# Fitting a minibinder to an acidic helical surface

How can a binder cover nonpolar side chains while accommodating the charged groups around them? This site on a tetratricopeptide repeat protein from Actinomycetes poses that problem: leucine, valine and tyrosine lie among glutamates and aspartates, which are costly to shield from water. Every structure and binding outcome here comes from computation rather than measurement.

Target sequence: MMAEDLTRIYDRATFLFDNKEFVKAAELFAQLAQEEPDHLEVRMWLARAYYHSAQLGRAEEVLEAVVDRWPSEAYAHLLLARTLQRAGRADEGRQHLKIAEAMGLTE

Starting binder, 72 residues: MSEIEKLTDEFVEKMSVSEVLDVASAKRDSPEAYGQALDKQADRVIAANGIEPSPENKKIIIDQLRKIFGPA

Folding the sequences together gives this model.
């Protein structure tokens, strides 16, 4: 994929996210994640879009992979804990919440 | 199109997906972050192609990069 196309998709995805079109933003961020699976920021955008569109199972899957790959990424731990809390599984996220708080993030 | 502009286009075609997305991310972050990202890529274009490192040549490269990555 050409740089102009990647940039255009990224700009559109973030624009959609900013306008709270989270399902559509997730579709574009998923496309970018397919082009570069090992890109932290794009995976975090994707998880956030899933979280805000209440696709909590999908958000969890992305965030579990993120914290496994980048265990020091405090925001990923926090968002995973928030995702599990919204899914009625707050106790499963407790360790992730403690990790995020130890790194300086709060609820 | 000048030779430097062609070399810039060729360089961008070889950039990894991650490198392209990092520039796009900087553009969203702030004008300052975008400028710094483009400056870094321009230095890489110069080094990769043996371009004379002059302010004039660097401006040509940065202007071409802005056409590719879009306005701030």
């Amino acid at each position: 994929m050409m740089a102009e196309d990647l940039t255009r998709i990224y700009d559109r995805a973030t624009f959609l996210f900013d306008n709270k079109e989270f399902v559509k933003a997730a579709e574009l961020f998923a496309q970018l994640a397919q082009e570069e699976p090992d890109h932290l920021e794009v995976r975090m955008w994707l998880a956030r879009a899933y979280y805000h569109s209440a696709q909590l199972g999908r958000a969890e899957e992305v965030l579990e992979a993120v914290v496994d790959r980048w265990p020091s990424e405090a925001y990923a731990h926090l968002l995973l804990a928030r995702t599990l809390q919204r899914a009625g599984r707050a106790d499963e996220g407790r360790q992730h919440l403690k990790i995020a708080e130890a790194m300086g993030l709060t609820e | 199109m000048s030779e430097i502009e062609k070399l810039t286009d060729e360089f961008v075609e070889k950039m990894s997906v991650s490198e392209v997305l990092d520039v796009a991310s900087a553009k969203r972050d702030s004008p300052e972050a975008y400028g710094q990202a483009l400056d870094k890529q321009a230095d890489r274009v110069i080094a990769a192609n043996g371009i004379e490192p002059s302010p004039e040549n660097k401006k040509i490269i940065i202007d071409q990069l802005r056409k590719i990555f879009g306005p701030a």

The binder meets the target mainly through its second helix. Each variant is made from, and compared with, the baseline, meaning the best design so far.

## 1. L21H

Does L21H leave binding intact?

No, it is predicted to impair binding severely. The binder's L21, on helix 2, rests against target Y10, L32 and H39, whereas the histidine variant has no reliable placement. A polar ring probably suits this largely nonpolar patch poorly.

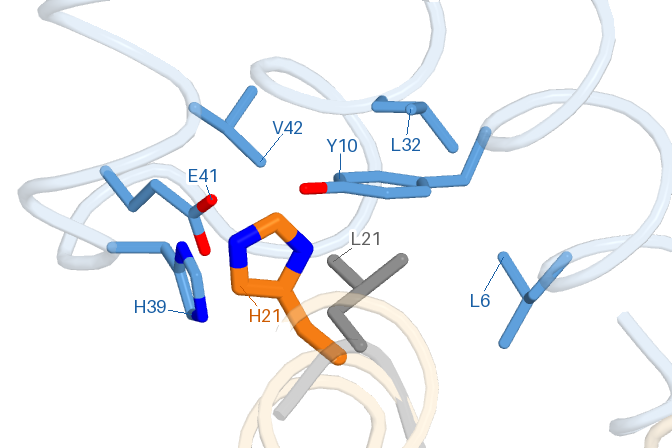
L21H overlaid on the baseline pose, with the old side chain gray, the new one orange, and target residues including Y10, L32 and H39 blue. Throughout, dashed lines are the polar contacts of just the one model drawn; the text counts only contacts that most of the models share.

## 2. K27R

At a best estimate, does K27R strengthen, weaken or preserve binding?

It roughly preserves it, by this prediction. Lysine and arginine at this helix 2 position both form a salt bridge with target D11. The baseline keeps lysine.

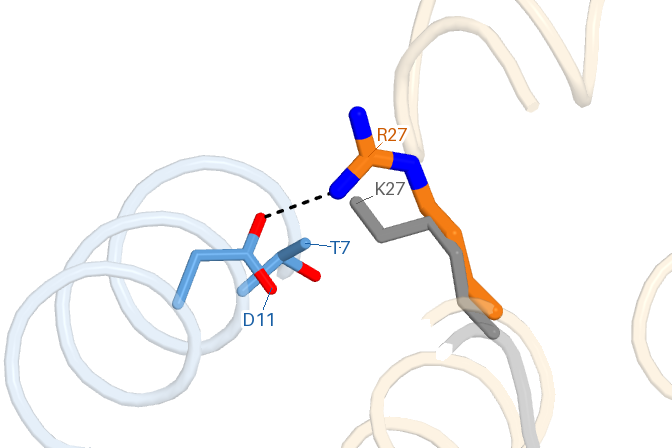
K27R beside target T7 and D11.

## 3. V20T

Does V20T undermine what the baseline does well?

Yes, predicted binding weakens. Threonine touches target A3 and L6 from helix 2, as valine does, and binder E13 gains contact with target M2. The likely cost is placing a hydroxyl against nonpolar neighbours.

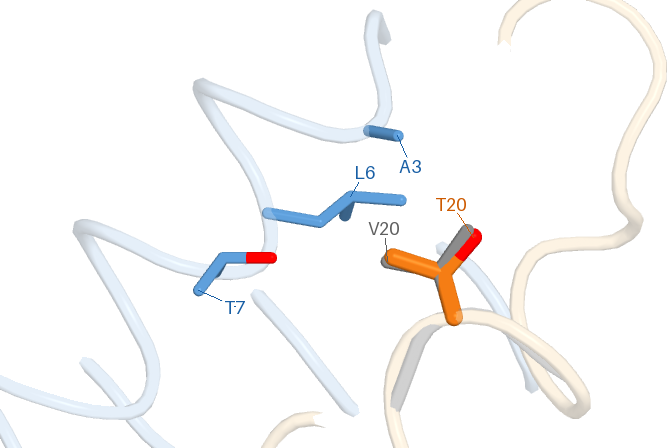
V20T with target A3, L6 and T7.

## 4. K27A

What does K27A do to binding?

It impairs modelled binding. Alanine loses the salt bridge to target D11 and makes no lasting contact in its place, suggesting that the charge pair contributes.

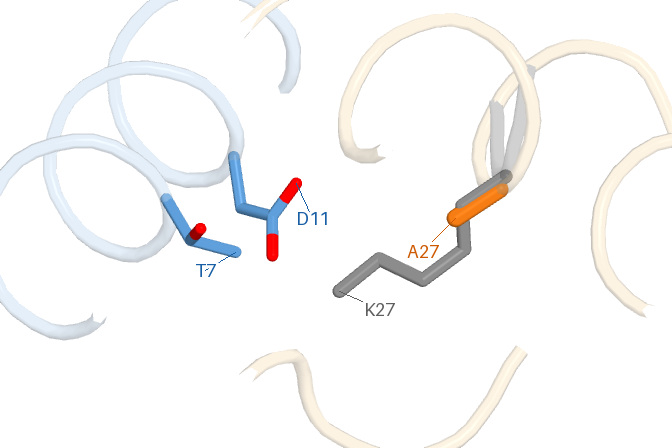
K27A near target T7 and D11.

## 5. I68G

Is I68G worth making?

Probably not; binding is predicted to fall. Binder I68, on helix 4, only grazes target A3 and E4, and glycine still brushes E4. These marginal contacts explain little, though glycine may destabilize the helix.

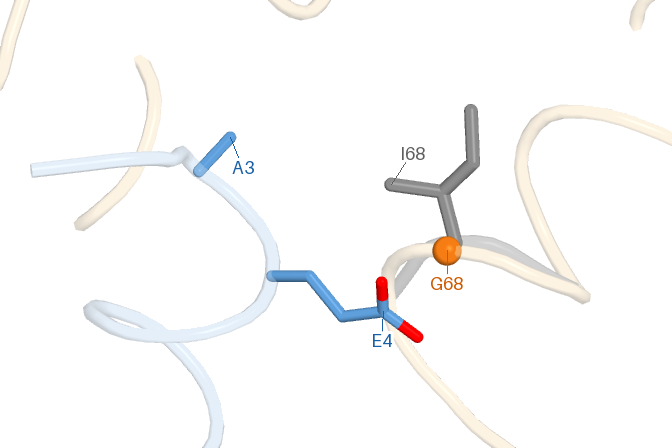
I68G with target A3 and E4.

## 6. L21A

If the bar is matching the baseline, does L21A clear it?

No, its computed binding falls far short. No dependable binding arrangement emerges. Alanine is nonpolar but presumably too short to fill leucine's place against target Y10, L32 and H39.

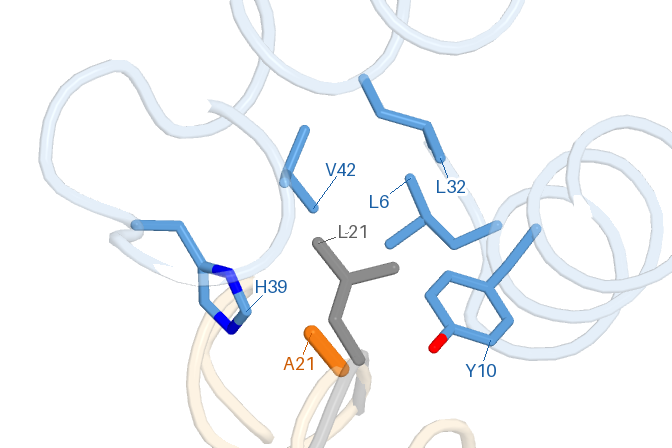
L21A overlaid on the baseline pose, near target Y10, L32 and H39.

## 7. R28L

Does binding survive R28L intact?

No, a large loss is predicted. Binder R28, on helix 2, lies against target T14 and W45 and pairs with D18. With leucine, the complex becomes uncertain, perhaps because this partly polar patch needs a partner capable of hydrogen bonding.

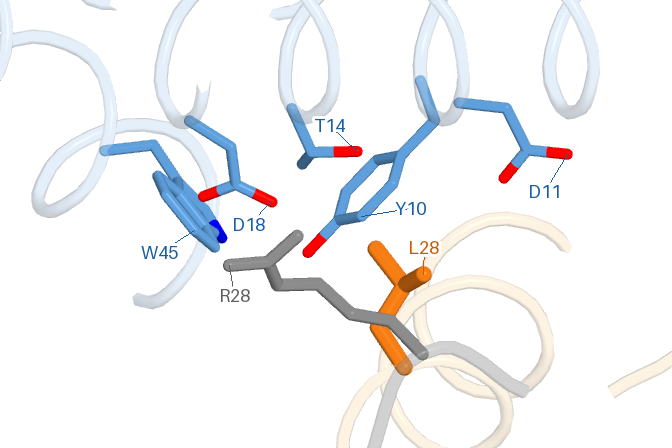
R28L with target T14, D18 and W45.

## 8. A24L

Is A24L likely to strengthen, weaken or preserve binding?

It is predicted to strengthen it, and A24L joins the baseline. Like alanine, leucine meets target T7 and Y10 from helix 2, probably filling the space more completely. Nearby, binder L21 trades target Y10 and L32 for V42, and binder D22 no longer sits close to the like charge of target E41.

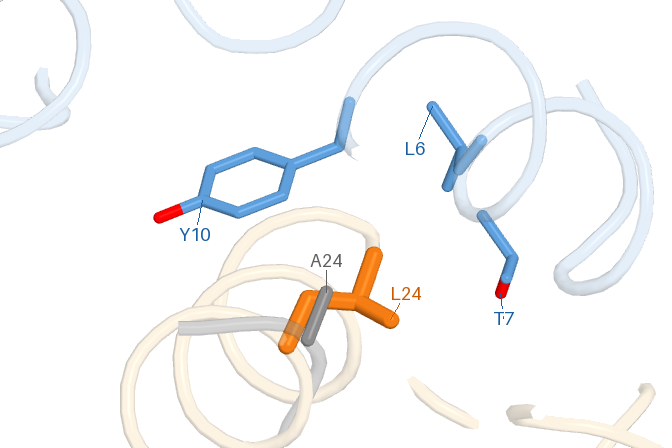
A24L beside target L6, T7 and Y10.

## 9. R28H

Does R28H undercut the baseline's strengths?

No, it builds on them with better predicted binding, so the baseline becomes A24L+R28H. Histidine keeps the contacts with target T14 and W45 and replaces the D18 salt bridge with a hydrogen bond. Binder L24 also reaches target L6. A compact polar ring may let the helix settle more snugly.

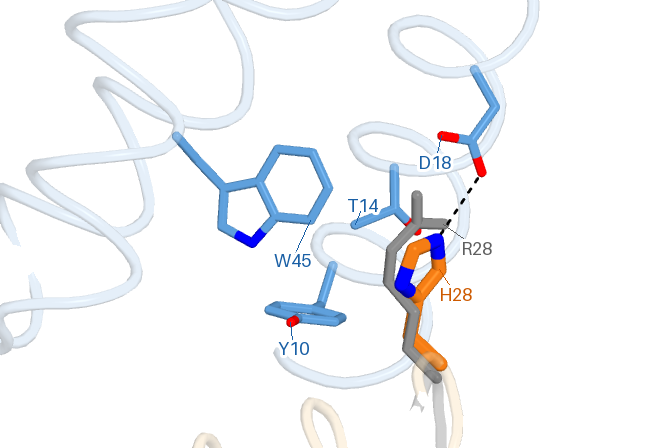
R28H with target Y10, T14, D18 and W45.

## 10. K27R

How does K27R affect binding alongside A24L+R28H?

Here it lowers predicted binding. The salt bridge to target D11 persists, but binder L24 loses target L6, and binder H28 loses its hydrogen bond to target D18. The bulkier arginine may disturb its new neighbours.

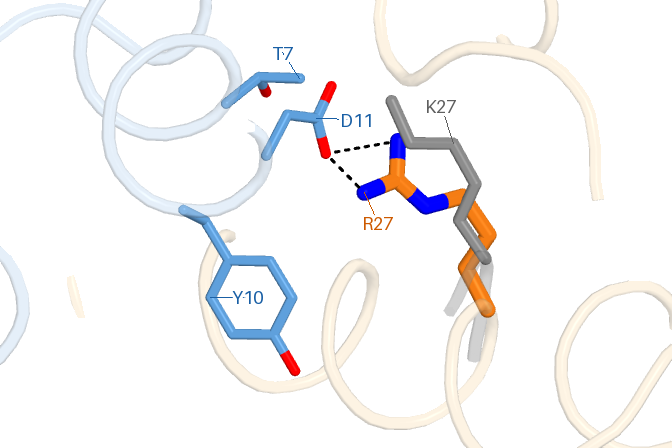
K27R near target T7, Y10 and D11.

## 11. V12F

Would V12F be worthwhile?

Probably not; a steep drop in binding is expected. Binder V12, on helix 1, only skims target A3, and the phenylalanine variant cannot be placed reliably. That faint contact offers little explanation; the ring might disrupt the binder's own packing.

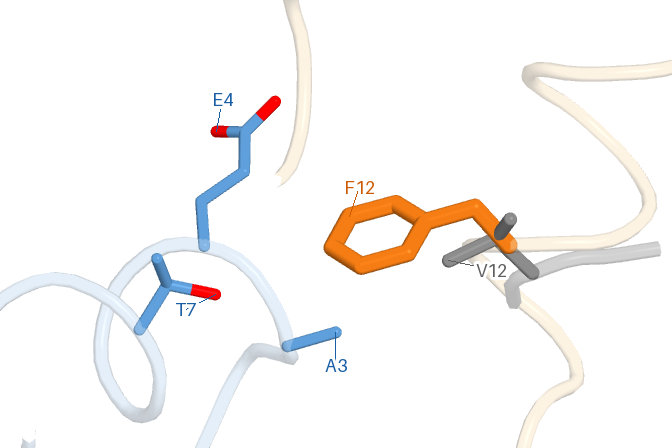
V12F with target A3, E4 and T7.

## 12. L24F

Is L24F at least as good as the baseline?

No, it falls far below in predicted binding. Leucine fits against target L6, T7 and Y10, while phenylalanine yields no convincing complex. The space seems to accept more than alanine, but not a rigid aromatic ring.

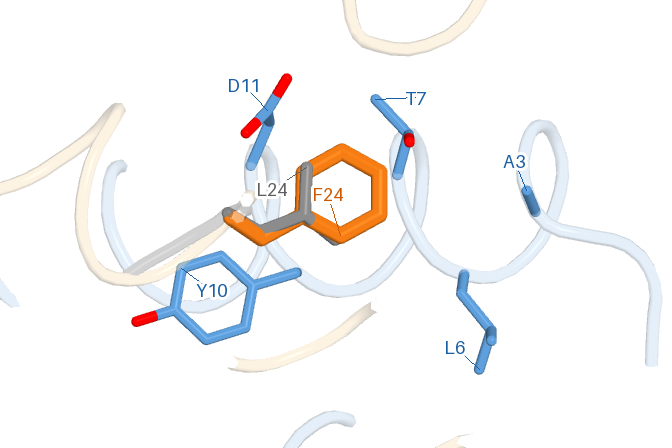
L24F overlaid on the baseline pose, near target L6, T7 and Y10.

## 13. V17K

Does V17K leave binding unharmed?

No, modelled binding suffers badly. Lysine at this helix 2 position keeps valine's contacts with target L6, E35 and E36 and adds a salt bridge to E35. Binder S18 gains a hydrogen bond to target E36, which binder L21 now touches too, but binder L24 loses target L6. Partly burying a charge beside that leucine may cost more than the new interactions repay.

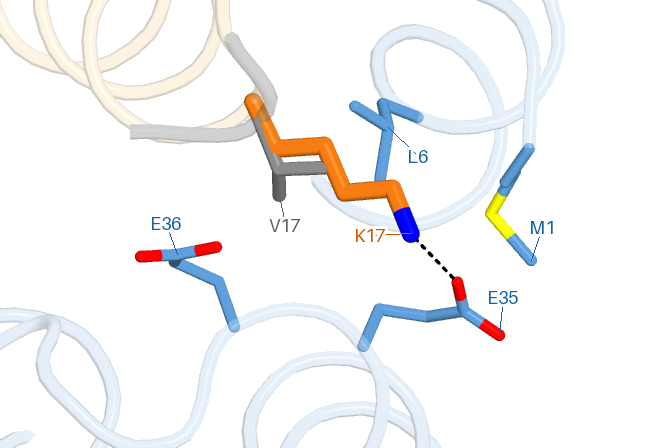
V17K with target M1, L6, E35 and E36.

## 14. L24Y

What is the best estimate for L24Y: stronger, weaker or unchanged binding?

Much weaker, by this prediction. Leucine's fit against target L6, T7 and Y10 gives way to an uncertain placement. As with phenylalanine, the ring is probably too bulky.

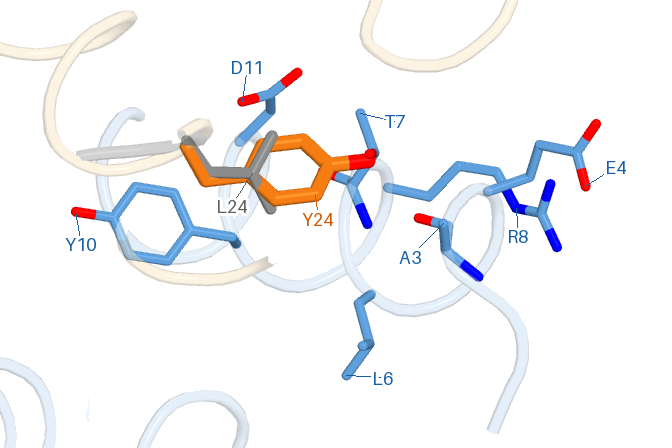
L24Y overlaid on the baseline pose, near target L6, T7, Y10 and D11.

## 15. S18Y

Does S18Y erode what the baseline achieves?

No, predicted binding keeps pace. Serine on helix 2 touches target E36, and tyrosine extends to D38 and H39 as well. Binder L21 and F69 pick up target E36 and A3 respectively, while binder H28 loses its hydrogen bond to target D18. The wider footprint brings no clear benefit, so serine stays.

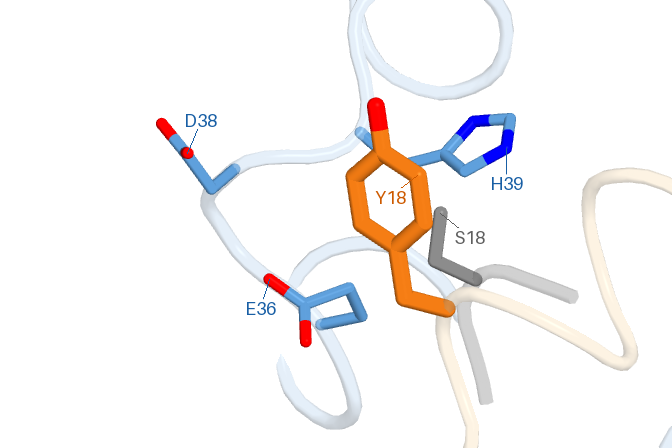
S18Y beside target E36, D38 and H39.

## 16. L21E

What effect does L21E have on binding?

It sharply impairs computed binding. Binder L21 sits against target L32, H39 and V42 in this baseline, and glutamate leaves no trustworthy arrangement. Burying a negative charge on an already acidic surface is probably costly.

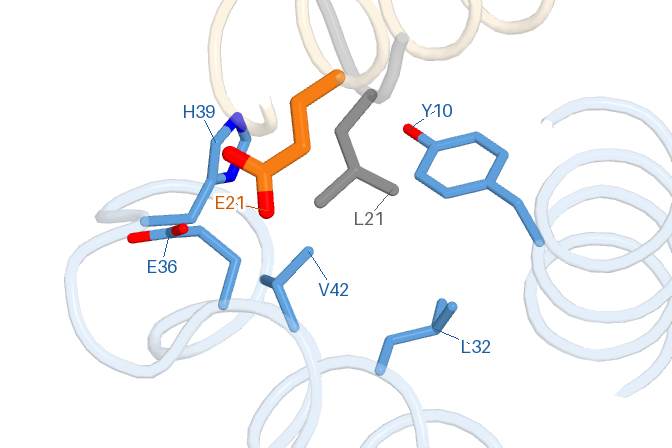
L21E overlaid on the baseline pose, near target L32, E36, H39 and V42.

## 17. D29A

Is D29A worth a try?

Probably, yes. A gain in binding is predicted, and the edit is carried forward. Neither side chain holds a steady target contact, so the effect looks indirect, perhaps through less repulsion from the acidic target. Binder L21 gains target Y10 and E36, and binder S25 switches its hydrogen bond from target E41 to Y10. Binder H28 gives up target D18 and W45.

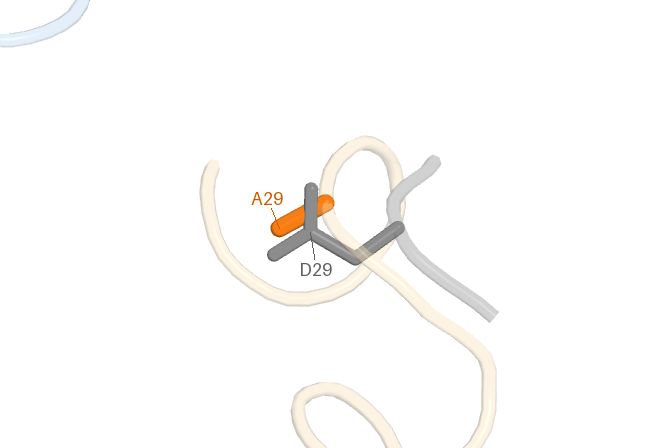
D29A on the binder, with no target residue close enough to draw.

## 18. K27R

With D29A in place, does K27R measure up to the baseline?

No, it is predicted to fall far short. Arginine still pairs with target D11, but binder L21 and S25 lose target Y10, and binder L24 loses target L6. Binder S25 and H28 regain target E41 and W45 respectively, apparently without compensating. Arginine's cost seems to depend on how the surrounding helix sits.

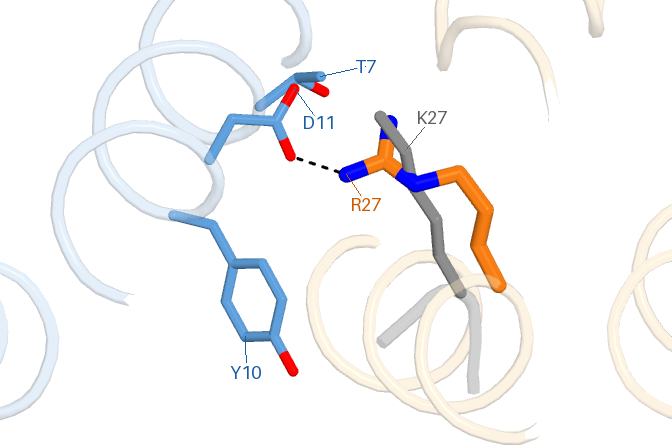
K27R with target T7, Y10 and D11.

## What does this target want from a binder?

The best design overall carries A24L+R28H+D29A, and its predicted binding is far better than the start's.

Final sequence: MSEIEKLTDEFVEKMSVSEVLDVLSAKHASPEAYGQALDKQADRVIAANGIEPSPENKKIIIDQLRKIFGPA

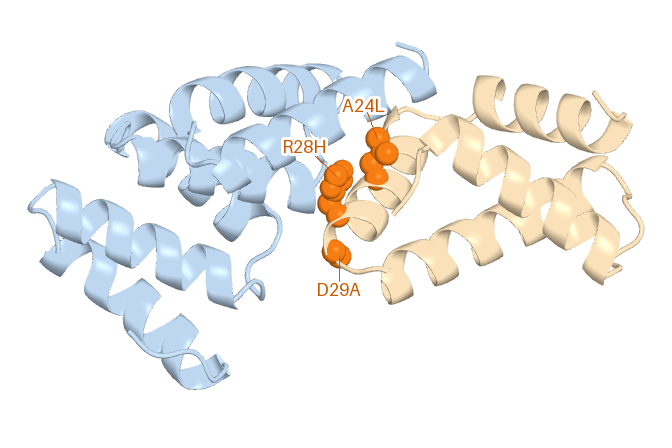
The final complex, with the target pale blue, the binder pale orange and the side chains of A24L+R28H+D29A as orange spheres.

The predictions favor an aliphatic strip along binder helix 2: V17 against target L6 and E35, V20 against A3 and L6, L21 against Y10, H39 and V42, and L24 against L6, T7 and Y10. Leucine fares best among the residues tried at binder positions 21 and 24.

Polar contacts border that strip in the confidently modelled final interface. Binder K27 pairs with target D11, while binder H28 rests on target Y10 and hydrogen-bonds to D11 and T14. Binder D22 and S25, neither varied here, hydrogen-bond to target H39 and Y10 respectively. Alanine is preferred over aspartate at binder position 29.

On the binder, the predictions disfavor aromatic rings at 12 and 24, lysine at 17, threonine at 20, small or polar residues at 21, leucine at 28 and glycine at 68. At 27 they favor keeping lysine, since alanine loses the salt bridge and arginine is tolerated only in the starting design.